# Shaping a minibinder for a phage head completion protein

How can a small helical protein grip a surface that mixes greasy, aromatic and charged groups? The site on this phage head completion protein from Pseudonocardiaceae sets tryptophan, histidines and arginines on strands beside a loop rich in proline. A binder has to cover the nonpolar parts without leaving buried polar groups short of partners.

Target sequence: MGALDHGPETVTIYPAVTTIDPDGNTITVPDEARPVVVRGCHIQPETSTVDTILGQTAEIRYRLIVRDAPLGAWAVVVWRGRRYDVLGEPRLWPHPPRLRHITATLRAGKAL

Starting minibinder, 78 residues: SRLSAREVRALKLRMIEQYRSDLEQHMSPYFSPDEIDEIVEAIRQALMASGAETLEGLRATGNKALDEKSDELLDRQQ

The two are predicted to dock like this:
Amino acid sequence: MGALDHGPETVTIYPAVTTIDPDGNTITVPDEARPVVVRGCHIQPETSTVDTILGQTAEIRYRLIVRDAPLGAWAVVVWRGRRYDVLGEPRLWPHPPRLRHITATLRAGKAL
Amino acid sequence: SRLSAREVRALKLRMIEQYRSDLEQHMSPYFSPDEIDEIVEAIRQALMASGAETLEGLRATGNKALDEKSDELLDRQQ
């Protein structure tokens, strides 16, 4: 059992799925029919941006650190009852191999 | 193409800084600050001793040092 398997947080991920909307367009949306519960995560606040033009904290972001998860752009993460969007593409960290993991930046989405 | 000796040294220093920044950002749940210092020092020693003249060779060297020191630290934590 590695240190990555003992994180205190659990999330539910709705992976992205590509589908056709009623108008025939290809779209990418969270797959509401396919929740994936991932235990053993670490979630930590990212430093709030101090570079906002108006001198206010723009938003609170979190770094999700997890051994393996079906994360991609457009996936949705539910953590402690709140919905978060994944900002950008998750990043794979393959070194060291015993601690291979993924990180993703989370931003609060619309209210559930 | 291969880098000059001055370019290689500058690249090594930038790589060491990037390794530290990355480790501090996402490996902090698994390694203490002192352990991260040990990993960064192992990477620095390996890169500065390396004769590689390409980015790819230097990355392989740095990653090997990271892997080896990390394994040592993980074994010590048991």

All structures and effects on binding described here are inferred by computation, and none has been observed in an experiment.

At the start, the binder's helix 1 and the following loop lie against the target's strands, while helix 3 runs along the target loop from H95 to L99. Each variant is made from the best design so far and compared with it. Residues belong to the binder unless marked as the target's.

## H26->N

Q: What happens when H26, in helix 1, becomes the smaller asparagine?

A: Predicted affinity is lower, and histidine stays. Its ring rests against target W93, H101 and T103 and forms a hydrogen bond with target H101. Asparagine keeps the contact with target W93, but bonds to target H101 through the binder's backbone and lets go of target T103. It probably covers too little of this patch.

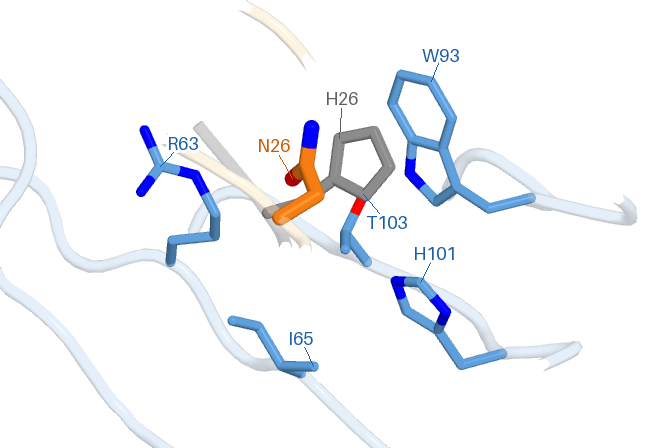
H26->N near target W93, H101 and T103, with the old side chain in gray, the new one in orange and target residues in blue. Only one of the repeated predictions is pictured each time, with dashes for its possible hydrogen bonds; a bond that most other predictions lack is treated as absent in the text.

## P29->A

Q: How does alanine fare in place of P29, in the loop after helix 1?

A: The modelled interface deteriorates, so the mutation is dropped. Proline lies against target H42 and I65, whereas alanine reaches only the histidine. Losing the ring removes nonpolar contact and may also loosen the loop.

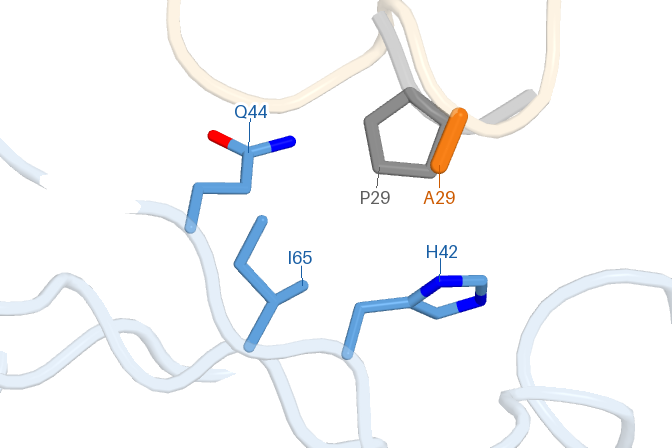
P29->A beside target H42, Q44 and I65.

## P29->G

Q: What does glycine do at the same loop position?

A: It lowers predicted affinity, and proline is retained. Glycine merely grazes target G2 and H42 and leaves target I65 behind. Both replacements suggest that proline's nonpolar ring, its restraint on the backbone, or both are useful here.

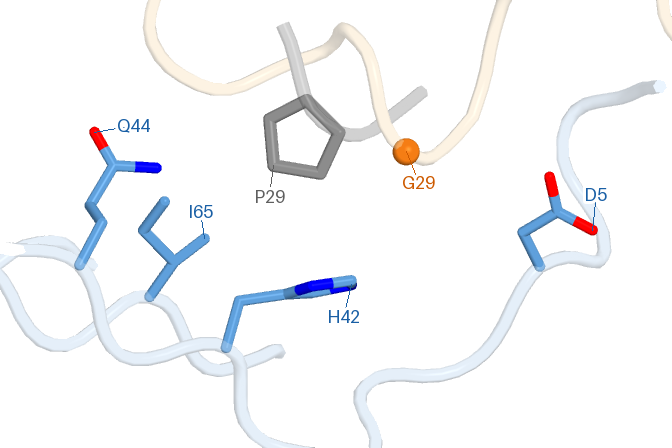
P29->G with target H42, Q44 and I65 nearby.

## T61->V

Q: What follows from replacing T61, in helix 3, with valine?

A: Predicted affinity is about the same, and threonine remains. The mutation exchanges a hydroxyl for a methyl, but neither residue makes lasting contact with the target.

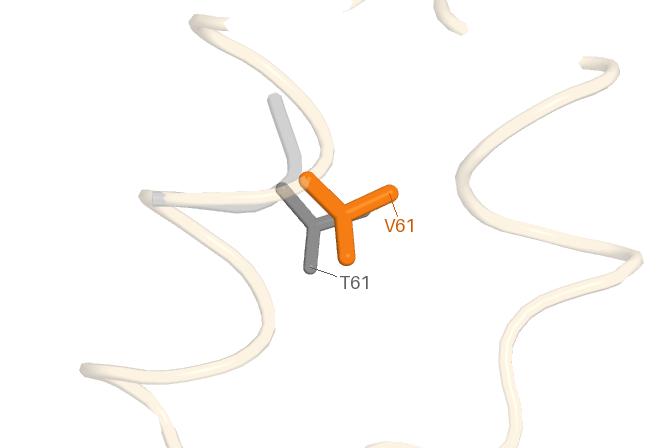
T61->V, with no target residue close enough to be drawn.

## H26->M

Q: How does a flexible methionine compare with H26 in helix 1?

A: The modelled interface deteriorates sharply, and the variant is discarded. Methionine touches target R91, W93 and T103, but its side chain no longer lies against or bonds to target H101, leaving a hydrogen bond from the binder's backbone. Taken with asparagine, this suggests that the site prefers a flat, polar ring to either a small amide or a greasy chain.

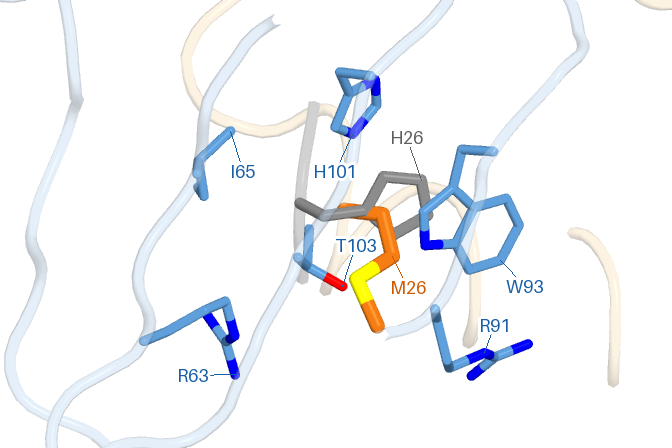
H26->M among target R91, W93, H101 and T103.

## S28->N

Q: What is the effect of turning the loop residue S28 into asparagine?

A: The modelled interface improves, making this the best design so far. Serine only brushes target Q44, while the longer asparagine forms a hydrogen bond with it. Amides suit each other because each can both donate and accept.

Nearby, Q25 gains a side-chain hydrogen bond to target R63. H26 also settles against that arginine and now bonds to target H101 through its backbone instead of its ring. These shifts may share in the gain.

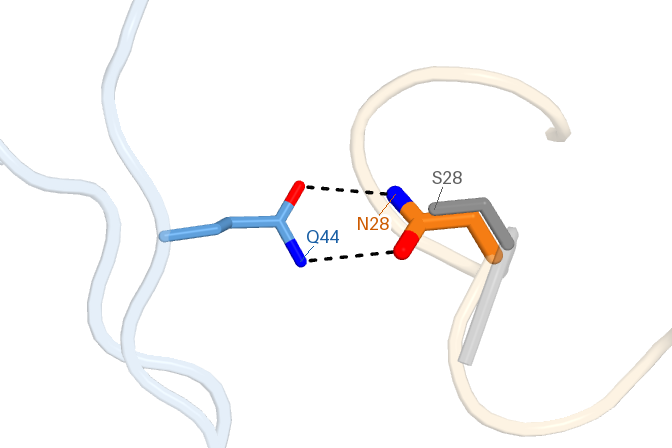
S28->N next to target Q44.

## H26->N alongside N28

Q: How does asparagine at position 26 behave with N28 in place?

A: Predicted affinity is much lower, so H26 is kept. Here histidine contacts target R63, W93 and T103, with hydrogen bonds from its side chain to target T103 and from its backbone to target H101. Asparagine loses both bonds and the arginine contact. M27 also leaves target P96, and Y30 shifts from target H101 toward A3. The histidine seems to help seat the neighboring loop.

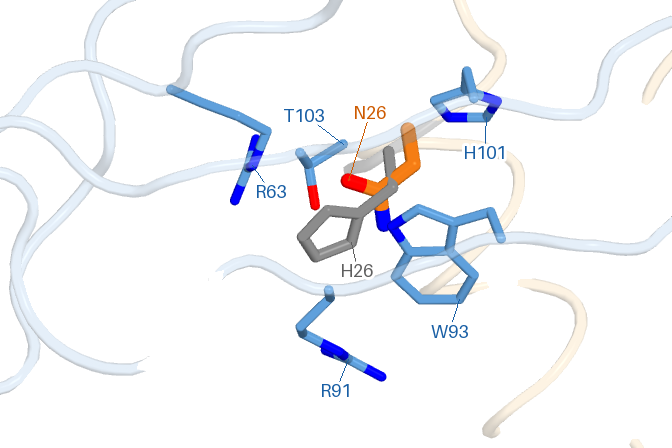
H26->N in the N28 design, near target R63, W93, H101 and T103.

## N28->W

Q: What comes of putting tryptophan at loop position 28?

A: Predicted affinity drops, and N28 stays. The hydrogen bond to target Q44 disappears, and the large indole finds no stable partner, although Y30 picks up target A3. Across serine, asparagine and tryptophan, a polar group of suitable reach appears to matter more than size.

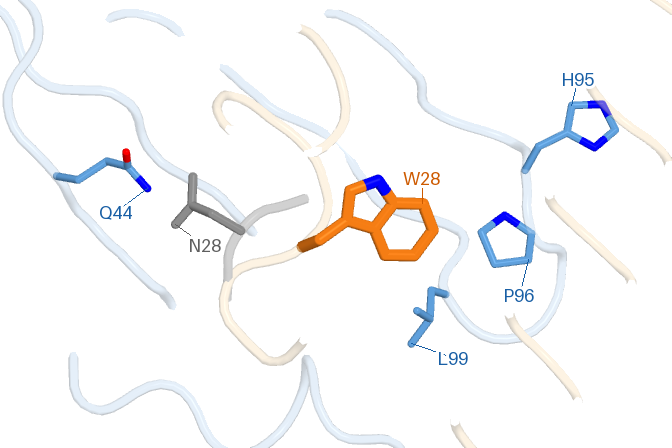
N28->W with target Q44, H95, P96 and L99.

## Y30->Q

Q: What happens when the loop's Y30 gives way to glutamine?

A: Predicted affinity is higher, and Q30 joins N28 in the best design so far. Tyrosine lies against target L4, I65, L99 and H101. Glutamine keeps the leucine contacts, adds target G2 and forms hydrogen bonds to the backbone of target A3 and L4. Pairing with the main chain at this short target helix plausibly outweighs the lost aromatic surface.

Around it, P29 gains target L4 and Q25 trades its side-chain bond to target R63 for close contact. H26 leaves that arginine and again bonds to target H101 through its ring.

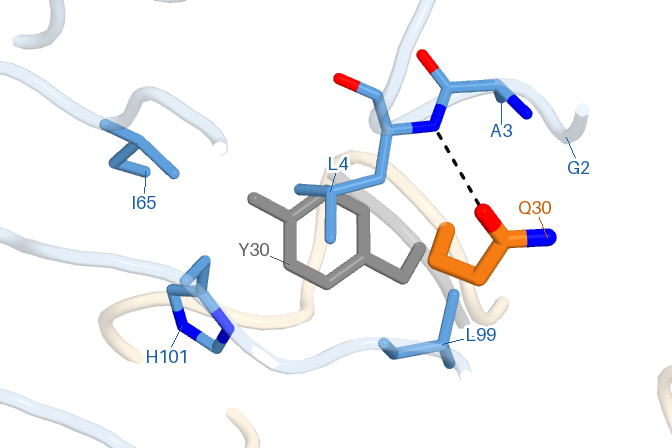
Y30->Q beside target G2, A3, L4 and L99.

## Q30->L

Q: How does nonpolar leucine compare with Q30 in the loop?

A: The result is a large fall in predicted affinity, and glutamine is retained. Leucine touches target A3, L4 and L99, but its side chain cannot form hydrogen bonds, so those to the target backbone vanish. P29 also loses target L4. Despite the nearby target leucines, nonpolar contact alone seems a poor substitute for the amide.

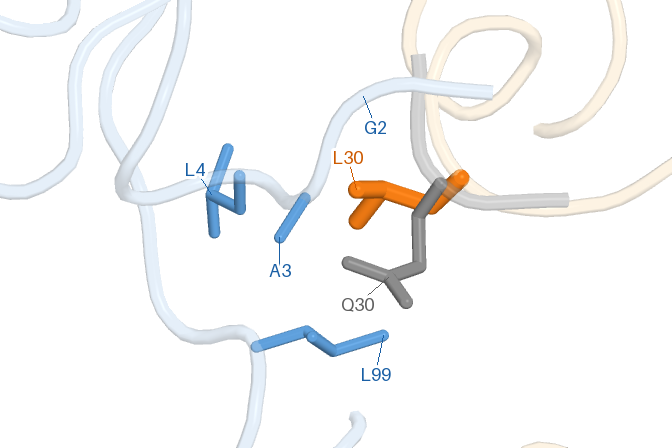
Q30->L near target G2, A3, L4 and L99.

## E72->K

Q: What does reversing the charge of E72, in helix 3, do?

A: The modelled interface is essentially unchanged, and the mutation is not carried forward. Neither glutamate nor lysine engages the target consistently, which probably explains the indifference to charge.

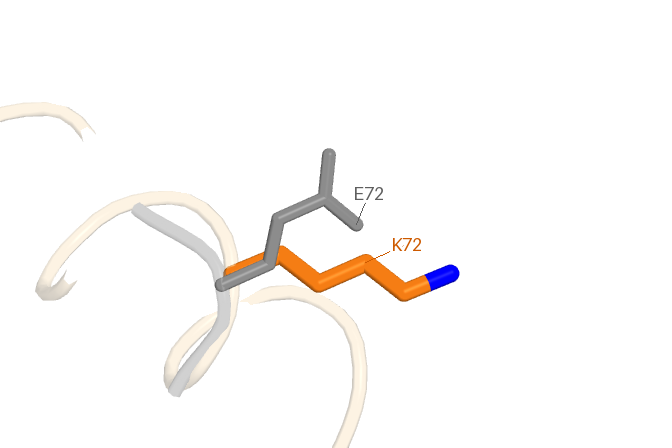
E72->K, with no target residue near enough to appear.

## D75->E

Q: What is the effect of lengthening D75, in helix 3, to glutamate?

A: Predicted affinity holds about level, so aspartate stays. Either acid forms a salt bridge with target R98, whose long, flexible side chain can presumably accommodate the extra methylene.

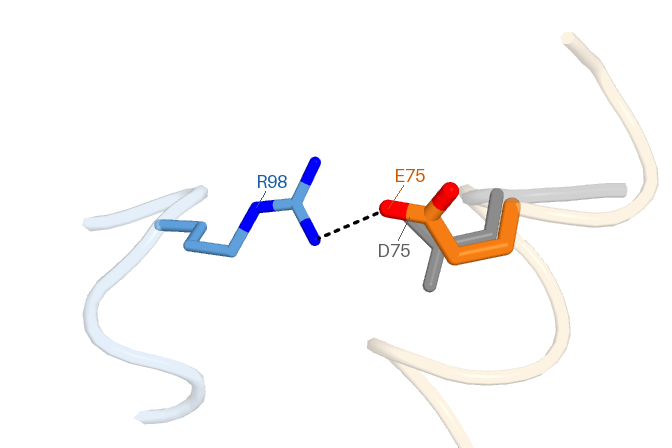
D75->E beside target R98.

## D71->E

Q: How does the same exchange fare at D71, a turn earlier in helix 3?

A: There is little change in predicted affinity, and D71 remains. Glutamate preserves the salt bridge and lies more closely along target R98, while L66 loses target P96 and D67 loses target P97. The gain and losses may offset each other.

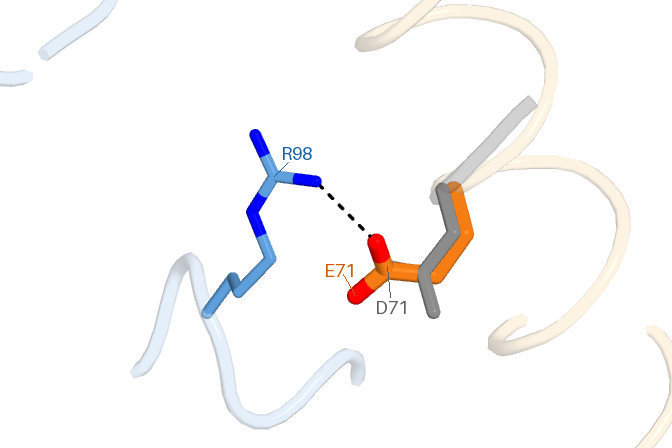
D71->E beside target R98.

## Q30->R

Q: What does arginine do in place of the loop's Q30?

A: The modelled interface deteriorates greatly, so Q30 is kept. Arginine contacts target G2, A3 and L99, and M27 gains target L4, but the hydrogen bonds to the target backbone are gone. Arginine is longer, charged and unable to accept a hydrogen bond with its side chain. Like tyrosine and leucine, it apparently cannot match the amide's fit to this backbone.

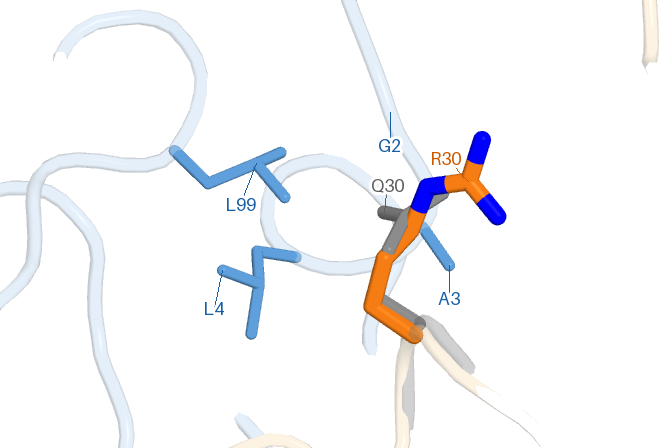
Q30->R near target G2, A3, L4 and L99.

## M27->Y

Q: What follows when M27, at the start of the loop, becomes tyrosine?

A: The modelled interface improves, and Y27 is added to the best design so far. Methionine touches target L99 and H101. Tyrosine gives up the leucine, nestles among target W93, H95 and H101, and forms a hydrogen bond to the backbone of target H95. An aromatic ring with a polar tip likely suits this cluster of rings.

Q25 regains its side-chain bond to target R63, and H26 returns to that arginine while bonding to target H101 through its backbone. In helix 3, L66 and D67 lose target P96 and P97, respectively.

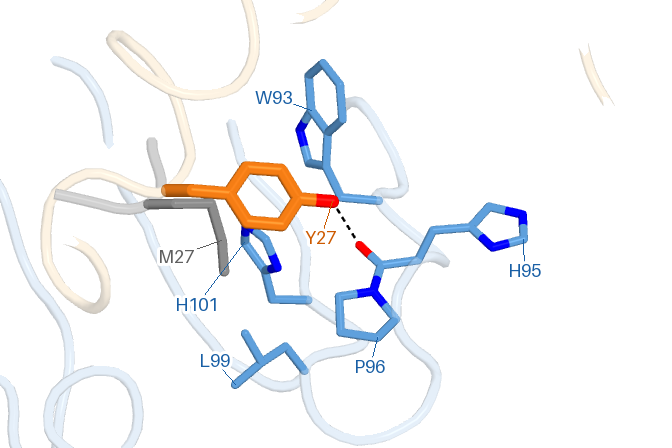
M27->Y among target W93, H95, L99 and H101.

## D22->N

Q: What happens when D22, in helix 1, is neutralized to asparagine?

A: Predicted affinity scarcely moves, and aspartate is left in place. Both residues rest against target W93, suggesting that this contact depends little on charge.

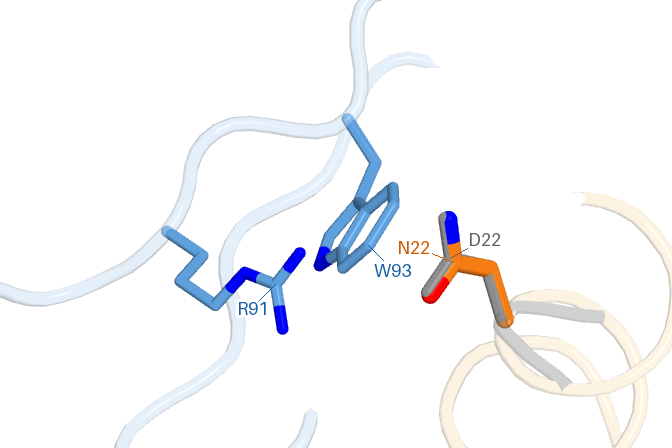
D22->N near target R91 and W93.

## L74->F

Q: How does phenylalanine fare at L74 in helix 3?

A: The modelled interface is neither clearly better nor worse, so leucine stays. Phenylalanine retains target R98 and L99 and extends to target M1 and G2. D71 also gains contact with target P96 and a hydrogen bond from its own backbone to target R98. The contacts do not explain why these additions bring no clear benefit.

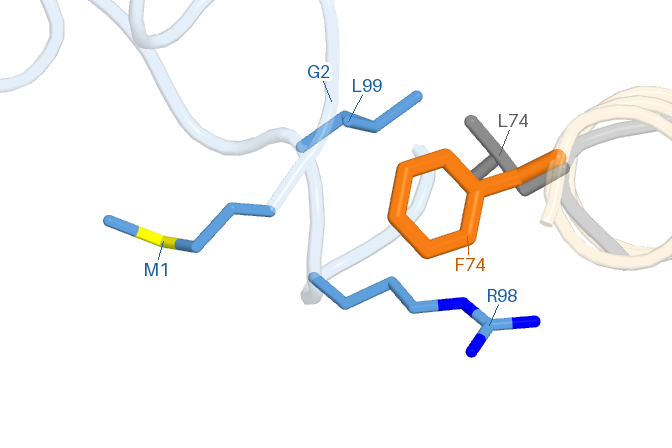
L74->F beside target M1, G2, R98 and L99.

## D67->S

Q: What comes of shortening D67, in helix 3, to serine?

A: Predicted affinity stays much the same, and the mutation is not adopted. Aspartate touches target H95 and P96 and forms a hydrogen bond with the histidine. Serine keeps only the proline contact, and Y27 no longer rests against target H95. The aspartate's bond therefore seems to contribute little overall.

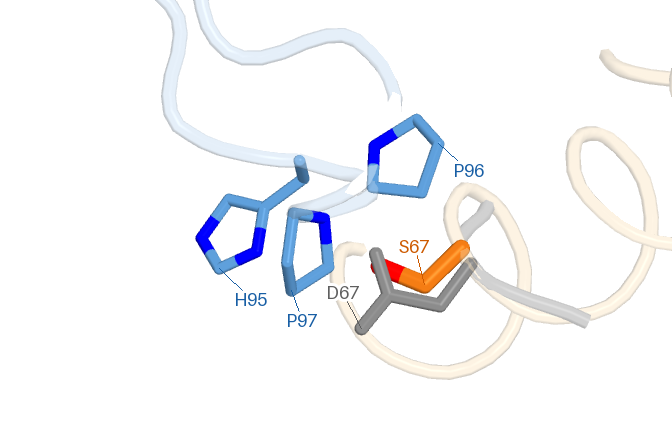
D67->S near target H95, P96 and P97.

## The design with M27->Y/S28->N/Y30->Q

The best design overall carries M27->Y/S28->N/Y30->Q, all in the loop after helix 1. Its interface is modelled with confidence, and its predicted affinity is much higher than that of the starting design.

Final sequence: SRLSAREVRALKLRMIEQYRSDLEQHYNPQFSPDEIDEIVEAIRQALMASGAETLEGLRATGNKALDEKSDELLDRQQ

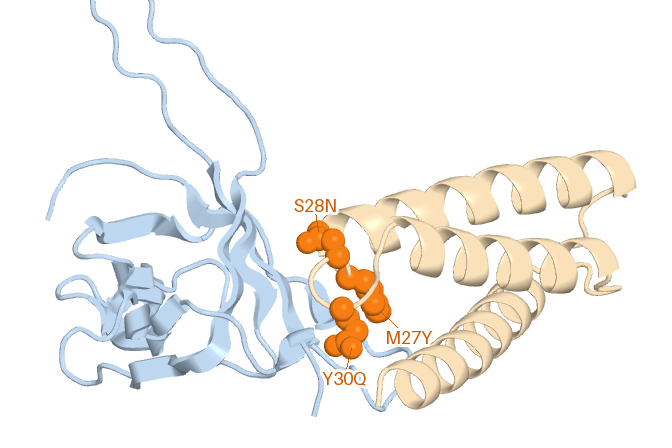
The final complex, with the target in pale blue, the binder in pale orange and the side chains that differ from the start as orange spheres.

## What this target wants from a binder

The predictions favor a binder whose positions 26 to 30 combine rings with well-placed hydrogen bonds. They favor histidine at 26 against target R63, W93 and T103, and tyrosine at 27 among target W93, H95 and H101. Position 28 does best with an asparagine amide reaching target Q44, position 29 with proline against target L4, H42 and I65, and position 30 with a glutamine amide pairing with the backbone of target A3 and L4. Q25 supports this stretch by bonding to target R63, though it is never varied.

Helix 3 appears more tolerant. Either acid at 71 or 75 pairs with target R98, and leucine or phenylalanine at 74 covers target L99. The mutations tried at 22, 61, 67 and 72 make little predicted difference.

The models argue against asparagine or methionine at 26, a bulky tryptophan at 28, trimming the proline at 29, and leucine or arginine at 30. Added bulk is favored where it also finds a specific partner, as tyrosine does at 27.